# A nanobody against a nuclear transport factor 2 family protein

How does a binder grip a surface where nonpolar side chains sit among amides and lysines? Covering a nonpolar patch is favorable, but covering a polar neighbor strips away its water, and that cost has to be repaid. This was the problem posed by a largely helical site on a nuclear transport factor 2 family protein from Pseudomonadota. All structures and binding outcomes here came from computation, and none was measured.

Target sequence: MNTQSQTAHPVGELISQYLEAVGRKDESAVDRFFHPDIEYIVNGVTAPDPASGLPPISSDLEKAFPWFGIHRGRVAVKAFLNLLHQNLEVTAYGPRTVISDGGKAAAFGWFRLRALSTGRTIDVGYAVLAEVKEGLITKYQFVENTCAVADAFRIAGVWQFATGGAIHKIPASH

Starting nanobody: QVQLVETGGGLVQPGGSLRLSCTASGFTYPILLMTWYRQAPGKQRELVAVITIPNDNKNYTDSVRGRFTISRDNTKNMVYLQMNSLKPEDTAVYYCNVKGDNSWGQGTQVTVSS

Predicted complex (target, then binder):
């Protein structure tokens, strides 16, 4: 075990503390960690740079997971976290890697999740990019293995994928 | 194809009350989160209240907490906003929204004026 304390980088430490609060399901965390104007992004991307002229593209699967997407402000974040906790339970998490530079931090880790509607447990790797101003998170972009999340909630059907010149058939409960 | 229809707006004096209604139709997926927004002239649309379904957890922006109440019909297709102790600062067009960035109705005008 690495017991060496890193030189306190307040941005990296803040992100680590929030990720611990997520693991503990600490619902009081929103007001302690987030700026009132927080932009919290779950598995979504912002629209392409407007200068690119590219329209945004989204998947119909995101409609089944309304906690995905962009949530602006503390009220929206509290609402989506409430919805998330009605559908998912964090049952374990492990060590994370955190790097910081200036007002930004990135973190990589994993959660063990239980989908409440199906009872299935999955492990998802995640990445976070966060921006911090005056001790409060102003942007928090969370990305995880969404294929695993979608499969955890799938109750029926066969997914069929055409890759490598073959058709792969994946029934629910694989 | 999603349709959102807001009703119940009007002109009231400060201290008055209004009840807004939102009817949502055309959804091919479960509605799990419904939100009221408002937009005053020249301002950005701002979140007012949100309700999660089915547990009816409610959250409010600070400026309306204690005065406004979001609620819904058991059918899950209607959402209400009871607005009490209205102030001139509450003057705006009020919109309801169901998950999806582009699903907006025409809104309902609320004007609070002495």
């Amino acid at each position: 075990m690495n017991t060496q304390s890193q030189t306190a980088h307040p941005v990296g430490e803040l992100i680590s503390q929030y990720l611990e609060a997520v693991g503990r399901k600490d619902e009081s965390a929103v007001d302690r960690f987030f700026h009132p104007d927080i932009e919290y992004i779950v598995n979504g991307v912002t629209a392409p740079d407007p200068a690119s002229g590219l329209p945004p593209i989204s998947s119909d699967l995101e409609k089944a997971f309304p906690w995905f997407g962009i949530h602006r402000g503390r009220v929206a974040v509290k609402a989506f976290l409430n919805l998330l906790h009605q559908n998912l339970e964090v049952t374990a998490y492990g060590p994370r890697t955190v790097i910081s530079d200036g007002g930004k931090a990135a973190a990589f880790g994993w959660f063990r999740l239980r989908a409440l509607s199906t009872g299935r447990t999955i492990d998802v790797g995640y990445a976070v990019l966060a921006e911090v101003k005056e001790g409060l998170i102003t942007k928090y972009q969370f990305v995880e293995n969404t294929c695993a999340v979608a499969d955890a909630f799938r109750i029926a059907g066969v997914w069929q994928f055409a890759t490598g010149g073959a058709i792969h058939k994946i029934p629910a409960s694989h | 194809q999603v349709q959102l229809v807001e009703t119940g707006g009007g002109l009231v004096q400060p201290g008055g009350s209004l009840r807004l209604s939102c009817t949502a139709s055309g959804f091919t997926y479960p509605i799990l989160l419904m939100t009221w927004y408002r937009q005053a002239p020249g301002k950005q649309r701002e979140l007012v209240a949100v309700i999660t379904i089915p547990n009816d957890n409610k959250n409010y922006t600070d400026s309306v907490r204690g005065r406004f109440t979001i609620s819904r019909d058991n059918t899950k297709n209607m959402v209400y906003l009871q607005m009490n102790s209205l102030k001139p600062e509450d003057t705006a067009v009020y919109y309801c929204n169901v998950k999806g960035d582009n699903s907006w109705g025409q809104g309902t005008q609320v004007t609070v004026s002495s």

Numbering runs sequentially along each chain, without an antibody scheme. At the start, the binder's CDR1 lay against target K63, P66, A79 and L83, its CDR2 against A79, N82 and Q86, and its CDR3 against P66. A script chose the edits, and each candidate was compared with the best design so far, the baseline.

## CDR1 and CDR2 along the helices

The first candidate combined Y29V and L32F and was expected to leave affinity about the same. Valine still met target K63, and phenylalanine covered target P66 and L83 as leucine had. A smaller side chain and a larger one had found the same partners, and neither was kept.

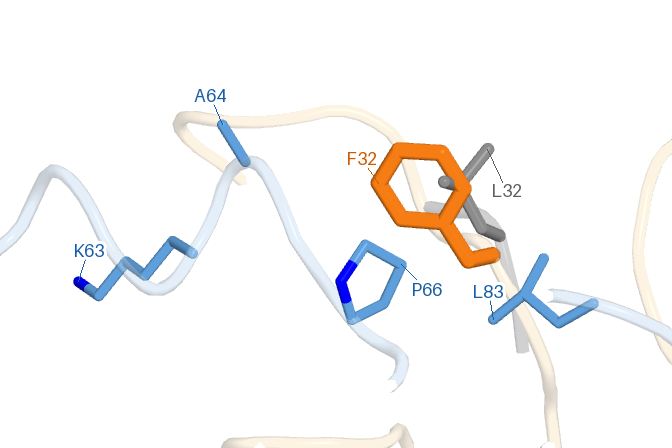
L32F near target K63, A64, P66 and L83, with the old side chain gray, the new one orange and the target's residues blue. The close-ups each come from a single predicted structure, whose polar contacts are dashed; the discussion ignores those that don't recur across predictions.

L32Q came next and was expected to enhance affinity, so it entered the baseline. Glutamine rested on the same target pair, P66 and L83. Its methylenes may have preserved the packing while its amide faced water, though the contacts alone did not explain the gain.

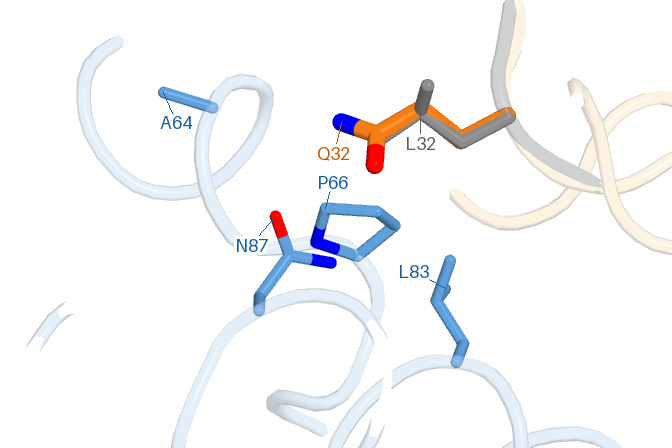
L32Q near target A64, P66, L83 and N87.

Pairing Q32N with T52L was expected to reduce affinity sharply. The complex could no longer be modelled reliably. Asparagine is a methylene shorter than glutamine, and leucine lacks the hydroxyl through which binder T52 had bonded to target N82 and Q86, so either edit was a suspect.

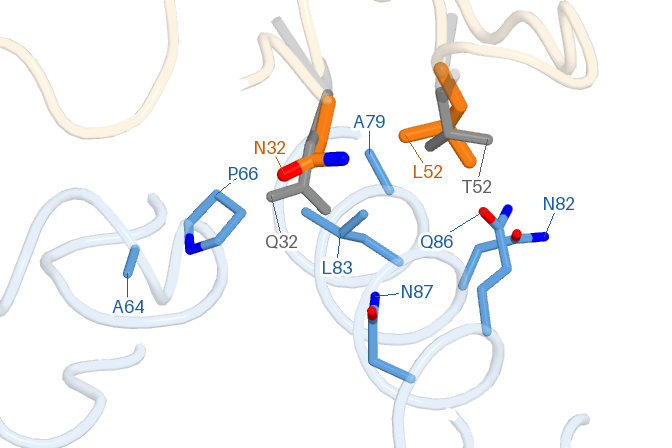
Q32N and T52L near target P66, N82, L83 and Q86.

With T52L alone, expected affinity hardly moved. Leucine traded both hydrogen bonds for packing against target N82 and L83, while binder N57 picked up a bond to N82. Threonine's bonds thus looked replaceable, which pointed to Q32N, alone or in combination, as the earlier problem. The baseline kept T52.

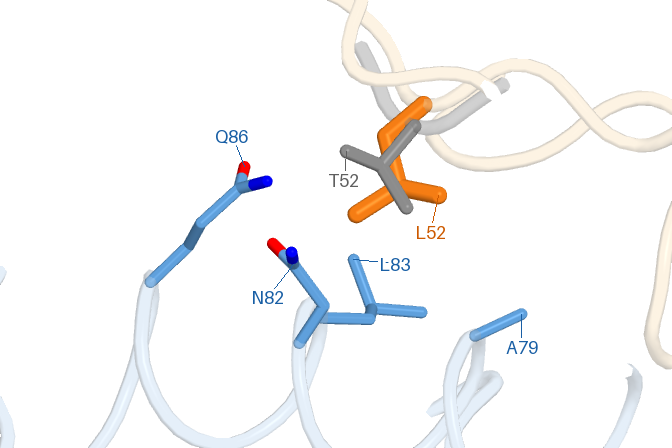
T52L near target A79, N82, L83 and Q86.

The candidate carrying V50W and N57L was expected to reduce affinity. Where valine had touched target A79, tryptophan also reached K78 and N82 and bonded to the backbone of V75. But leucine only grazed target N82, binder T52 lost both hydrogen bonds, and binder N55 left target Q86. The large ring may have pushed its neighbors away, although the two edits were never separated.

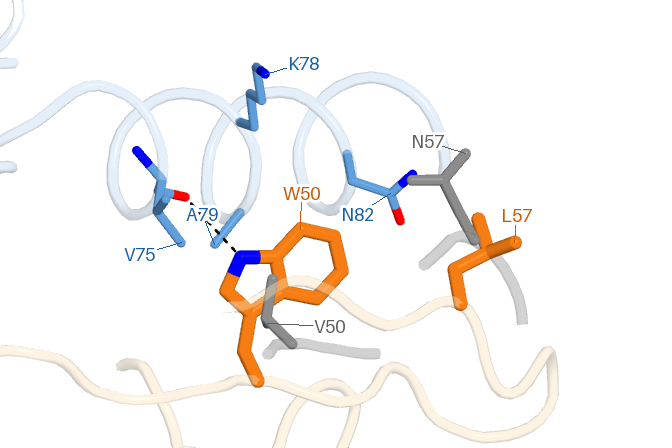
V50W and N57L near target V75, K78, A79 and N82.

T52V together with D101T was expected to enhance affinity, and both were carried forward. Valine has threonine's shape with a methyl in place of the hydroxyl, and it settled against nonpolar target A79 and L83 while binder N55 gained a bond to N82. Binder position 101 had no lasting contact either way. Better packing was a plausible cause, but removing a charge could also have contributed.

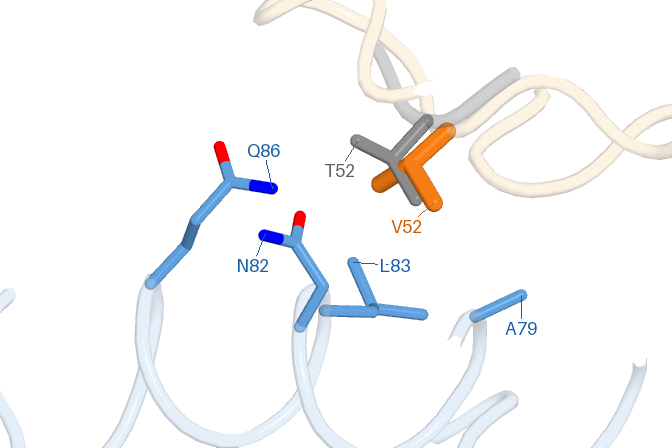
T52V near target A79, N82, L83 and Q86.

## CDR3 and the target loop

K99R brought no appreciable change in expected affinity. Lysine had leaned on target P66 and bonded to the backbone of I70. Arginine kept both contacts and added bonds to target H71 and the backbones of P66 and F68. The cost of dehydrating and ordering a guanidinium group may have offset them, and lysine stayed.

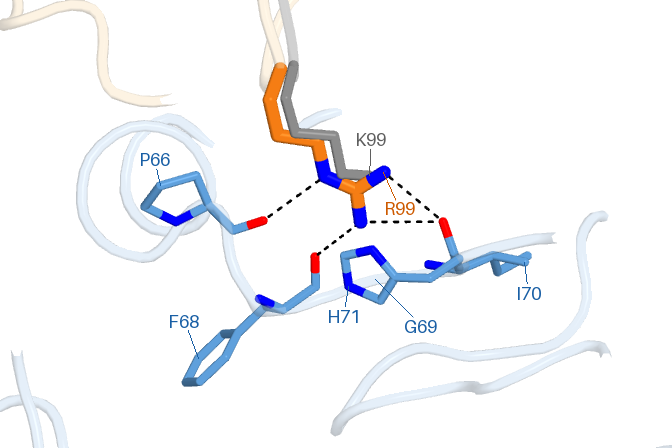
K99R near target P66, F68, I70 and H71.

## CDR1, CDR2 and their surroundings

Y29F was likewise expected to be neutral. The ring lay against target K63 with or without its hydroxyl, suggesting that this group contributed little. A new bond from binder K99 to the backbone of target F68 brought no net benefit.

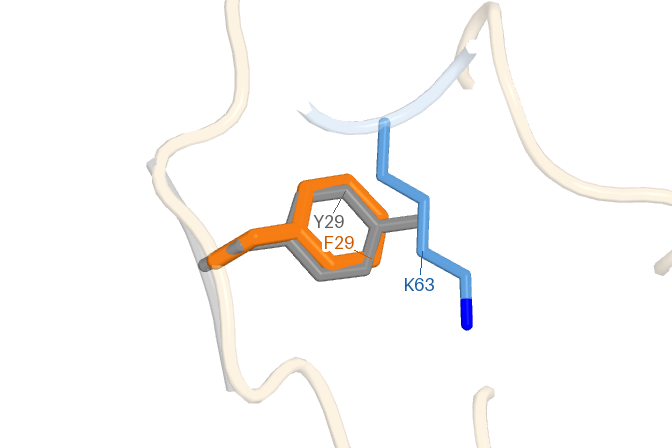
Y29F beside target K63.

For Q32W with V52S, the expectation was a large reduction in affinity, and no dependable binding arrangement emerged. Tryptophan might have crowded target P66 and L83, or serine might have left A79 and L83 poorly covered. This candidate could not distinguish the two.

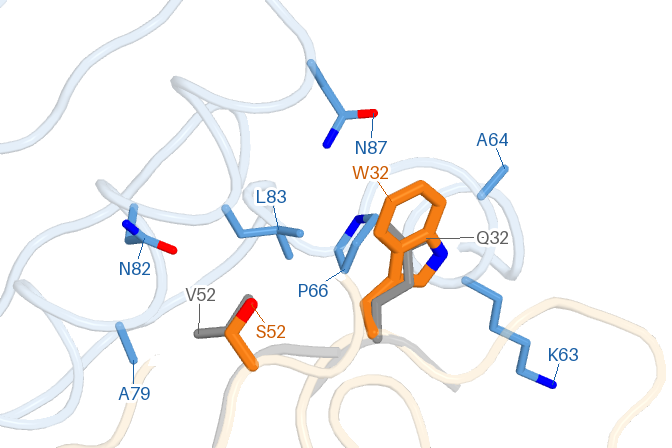
Q32W and V52S near target P66, A79, N82 and L83.

The combination of L33M and N102D was expected to enhance affinity and became the baseline. Methionine sat on target A79 and L83 just as leucine had, and binder position 102 made no persistent contact before or after. A flexible, unbranched chain may have fitted the helix better, but the contacts did not show which edit helped.

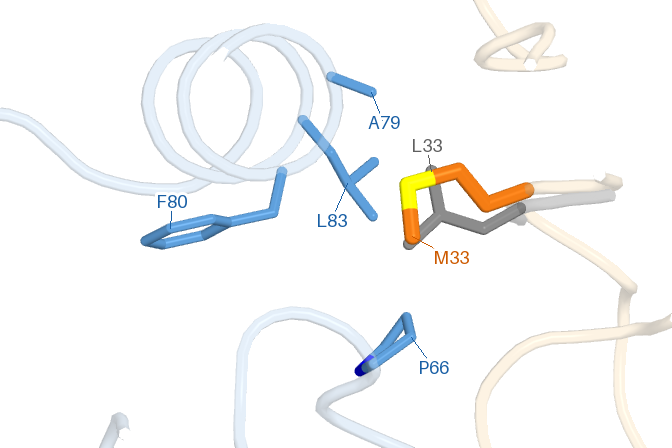
L33M near target P66, A79, F80 and L83.

D56N left expected affinity essentially unchanged and was dropped. Neither side chain held on to the target, so removing this charge apparently mattered little.

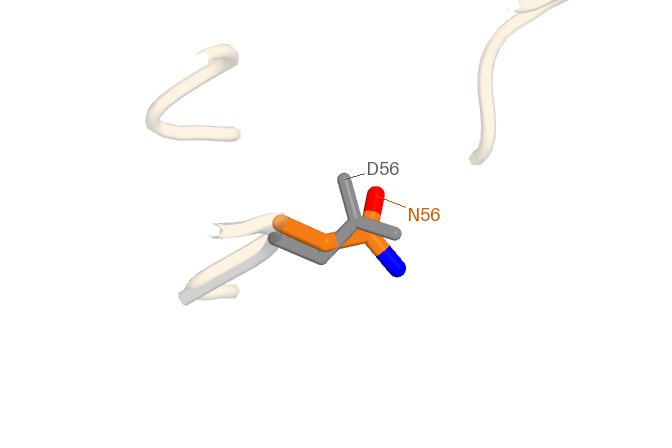
D56N, with no target residue close enough to be drawn.

## CDR2 and the helix face

A candidate with Y29E and N57F was expected to match the baseline. Glutamate only brushed target K63, where tyrosine had packed, despite the opposite charges. Phenylalanine extended asparagine's contact with target N82 to K78 and A79. A loss and a gain may have cancelled, or both edits may have been inconsequential; neither was retained.

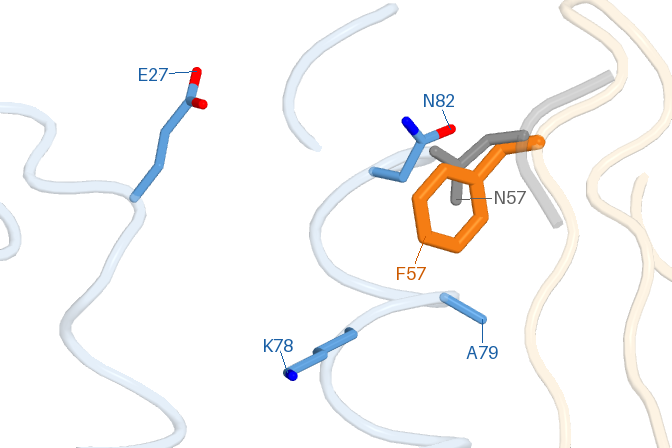
N57F near target K78, A79 and N82.

N59F was expected to enhance affinity and joined the baseline. Asparagine had scarcely reached target V75, K78 and A79, whereas phenylalanine lay across K78, A79 and N82. A flat ring suits an alanine methyl and a lysine's hydrocarbon stem, which probably explained the gain. Binder N57 also replaced N55 as the hydrogen-bond partner of target N82, and binder P54 moved off target L83.

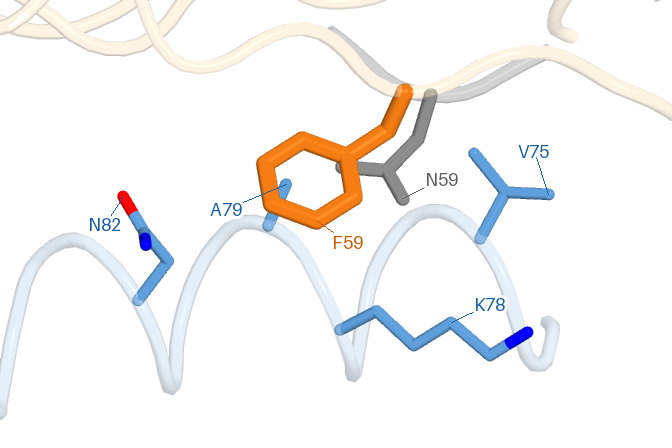
N59F near target V75, K78, A79 and N82.

On its own, V52S was expected to reduce affinity greatly. Valine's packing on target A79 and L83 gave way to glancing contacts with N82, L83 and Q86. Since threonine and leucine had both been tolerated, serine probably supplied too little hydrocarbon. This edit could have accounted for the earlier loss with Q32W, leaving that tryptophan's effect unknown.

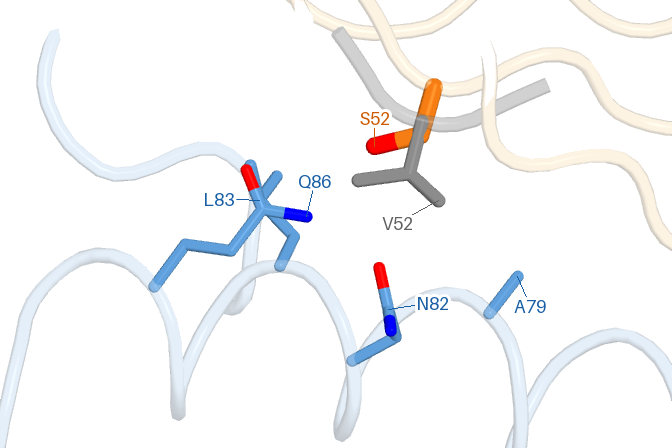
V52S near target A79, N82, L83 and Q86.

Reduced affinity was also expected from V52N with F59V. Asparagine bonded to target N82 and the backbone of A79, giving up valine's nonpolar packing. The new valine at binder position 59 touched target V75, K78 and A79 but missed N82. Binder N55 switched its bond from target Q86 to N82, and binder N57 lost its own. The new bonds apparently did not repay the losses, though neither edit could be blamed alone.

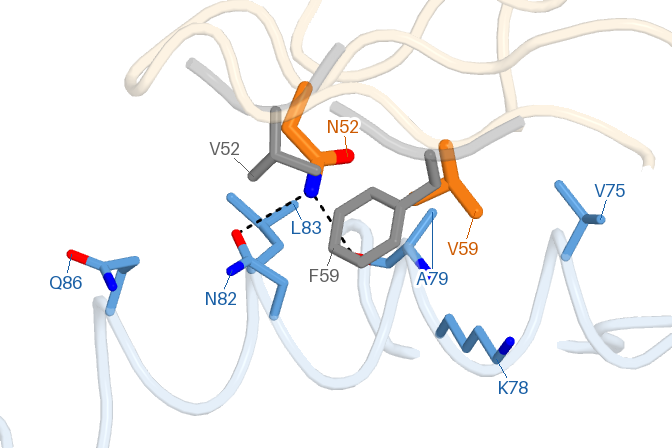
F59V and V52N near target V75, K78, A79, N82 and L83.

## The helix face and the neighboring loop

F59W with K99F was expected to reduce affinity severely, and the modelled complex was too uncertain for its contacts to be read. Phenylalanine could not reproduce lysine's bond to the backbone of target F68, and tryptophan may have been too broad for the spot over K78 and A79. The cause remained unresolved.

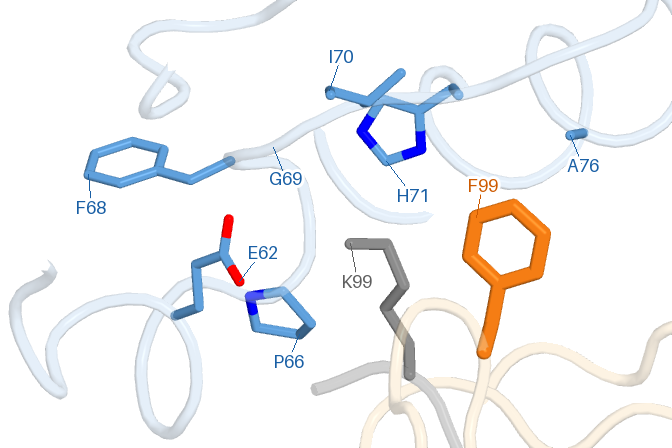
K99F, with the variant laid onto the earlier design's pose, near target P66, F68, I70 and H71.

From F59P, a steep reduction in affinity was expected. Proline touched target V75 and A79 but gave up K78 and N82, and binder N55 took over the bond to N82 from N57. Losing the broad ring was a likely cause, and proline's constrained backbone may have added strain.

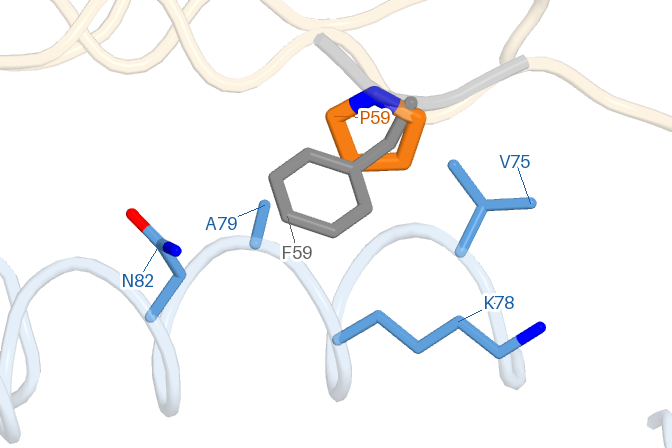
F59P near target V75, K78, A79 and N82.

## What the target wants

The best design was the baseline reached with N59F, carrying L32Q, L33M, T52V, N59F, D101T and N102D. Its interface was modelled with confidence, and its expected affinity was far above that of the start.

Final nanobody: QVQLVETGGGLVQPGGSLRLSCTASGFTYPIQMMTWYRQAPGKQRELVAVIVIPNDNKFYTDSVRGRFTISRDNTKNMVYLQMNSLKPEDTAVYYCNVKGTDSWGQGTQVTVSS

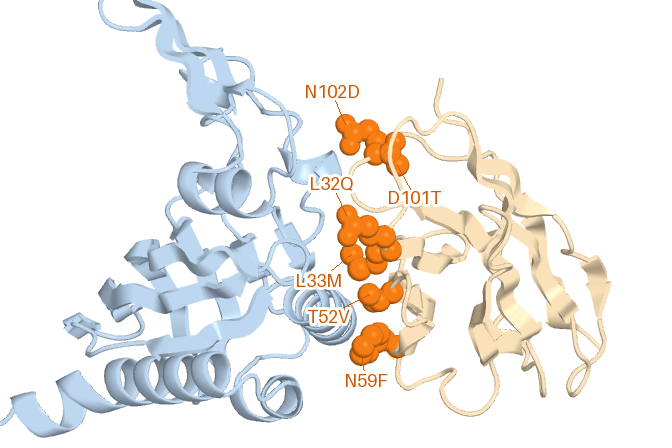
The whole final complex, with the target pale blue, the binder pale orange and the side chains that differ from the start shown as orange spheres.

The predictions favored nonpolar cover over target A79 and L83, supplied by binder M33 and V52, with V50 on A79 and framework L47 on V75 and A76. They favored phenylalanine at binder position 59, spanning target K78, A79 and N82, and glutamine at 32, against P66 and L83. Around this core, binder N55 and N57 bonded to target Q86 and N82, and binder K99 held the target loop, where arginine did about as well. Binder positions 29 and 56 appeared tolerant, and the roles of T101 and D102 stayed uncertain. Binder R65 remained near the like-charged target K78, a possible repulsion that went untested.

The predictions argued most clearly against serine at binder position 52 and proline at 59, and less directly against asparagine at 32. Tryptophan at 32, 50 or 59 and phenylalanine at 99 appeared only in unfavorable pairs and warranted caution. Extra hydrogen bonds did not reliably raise predicted affinity, so the design to aim for was one with snug hydrocarbon contact along the helix and polar partners around its rim.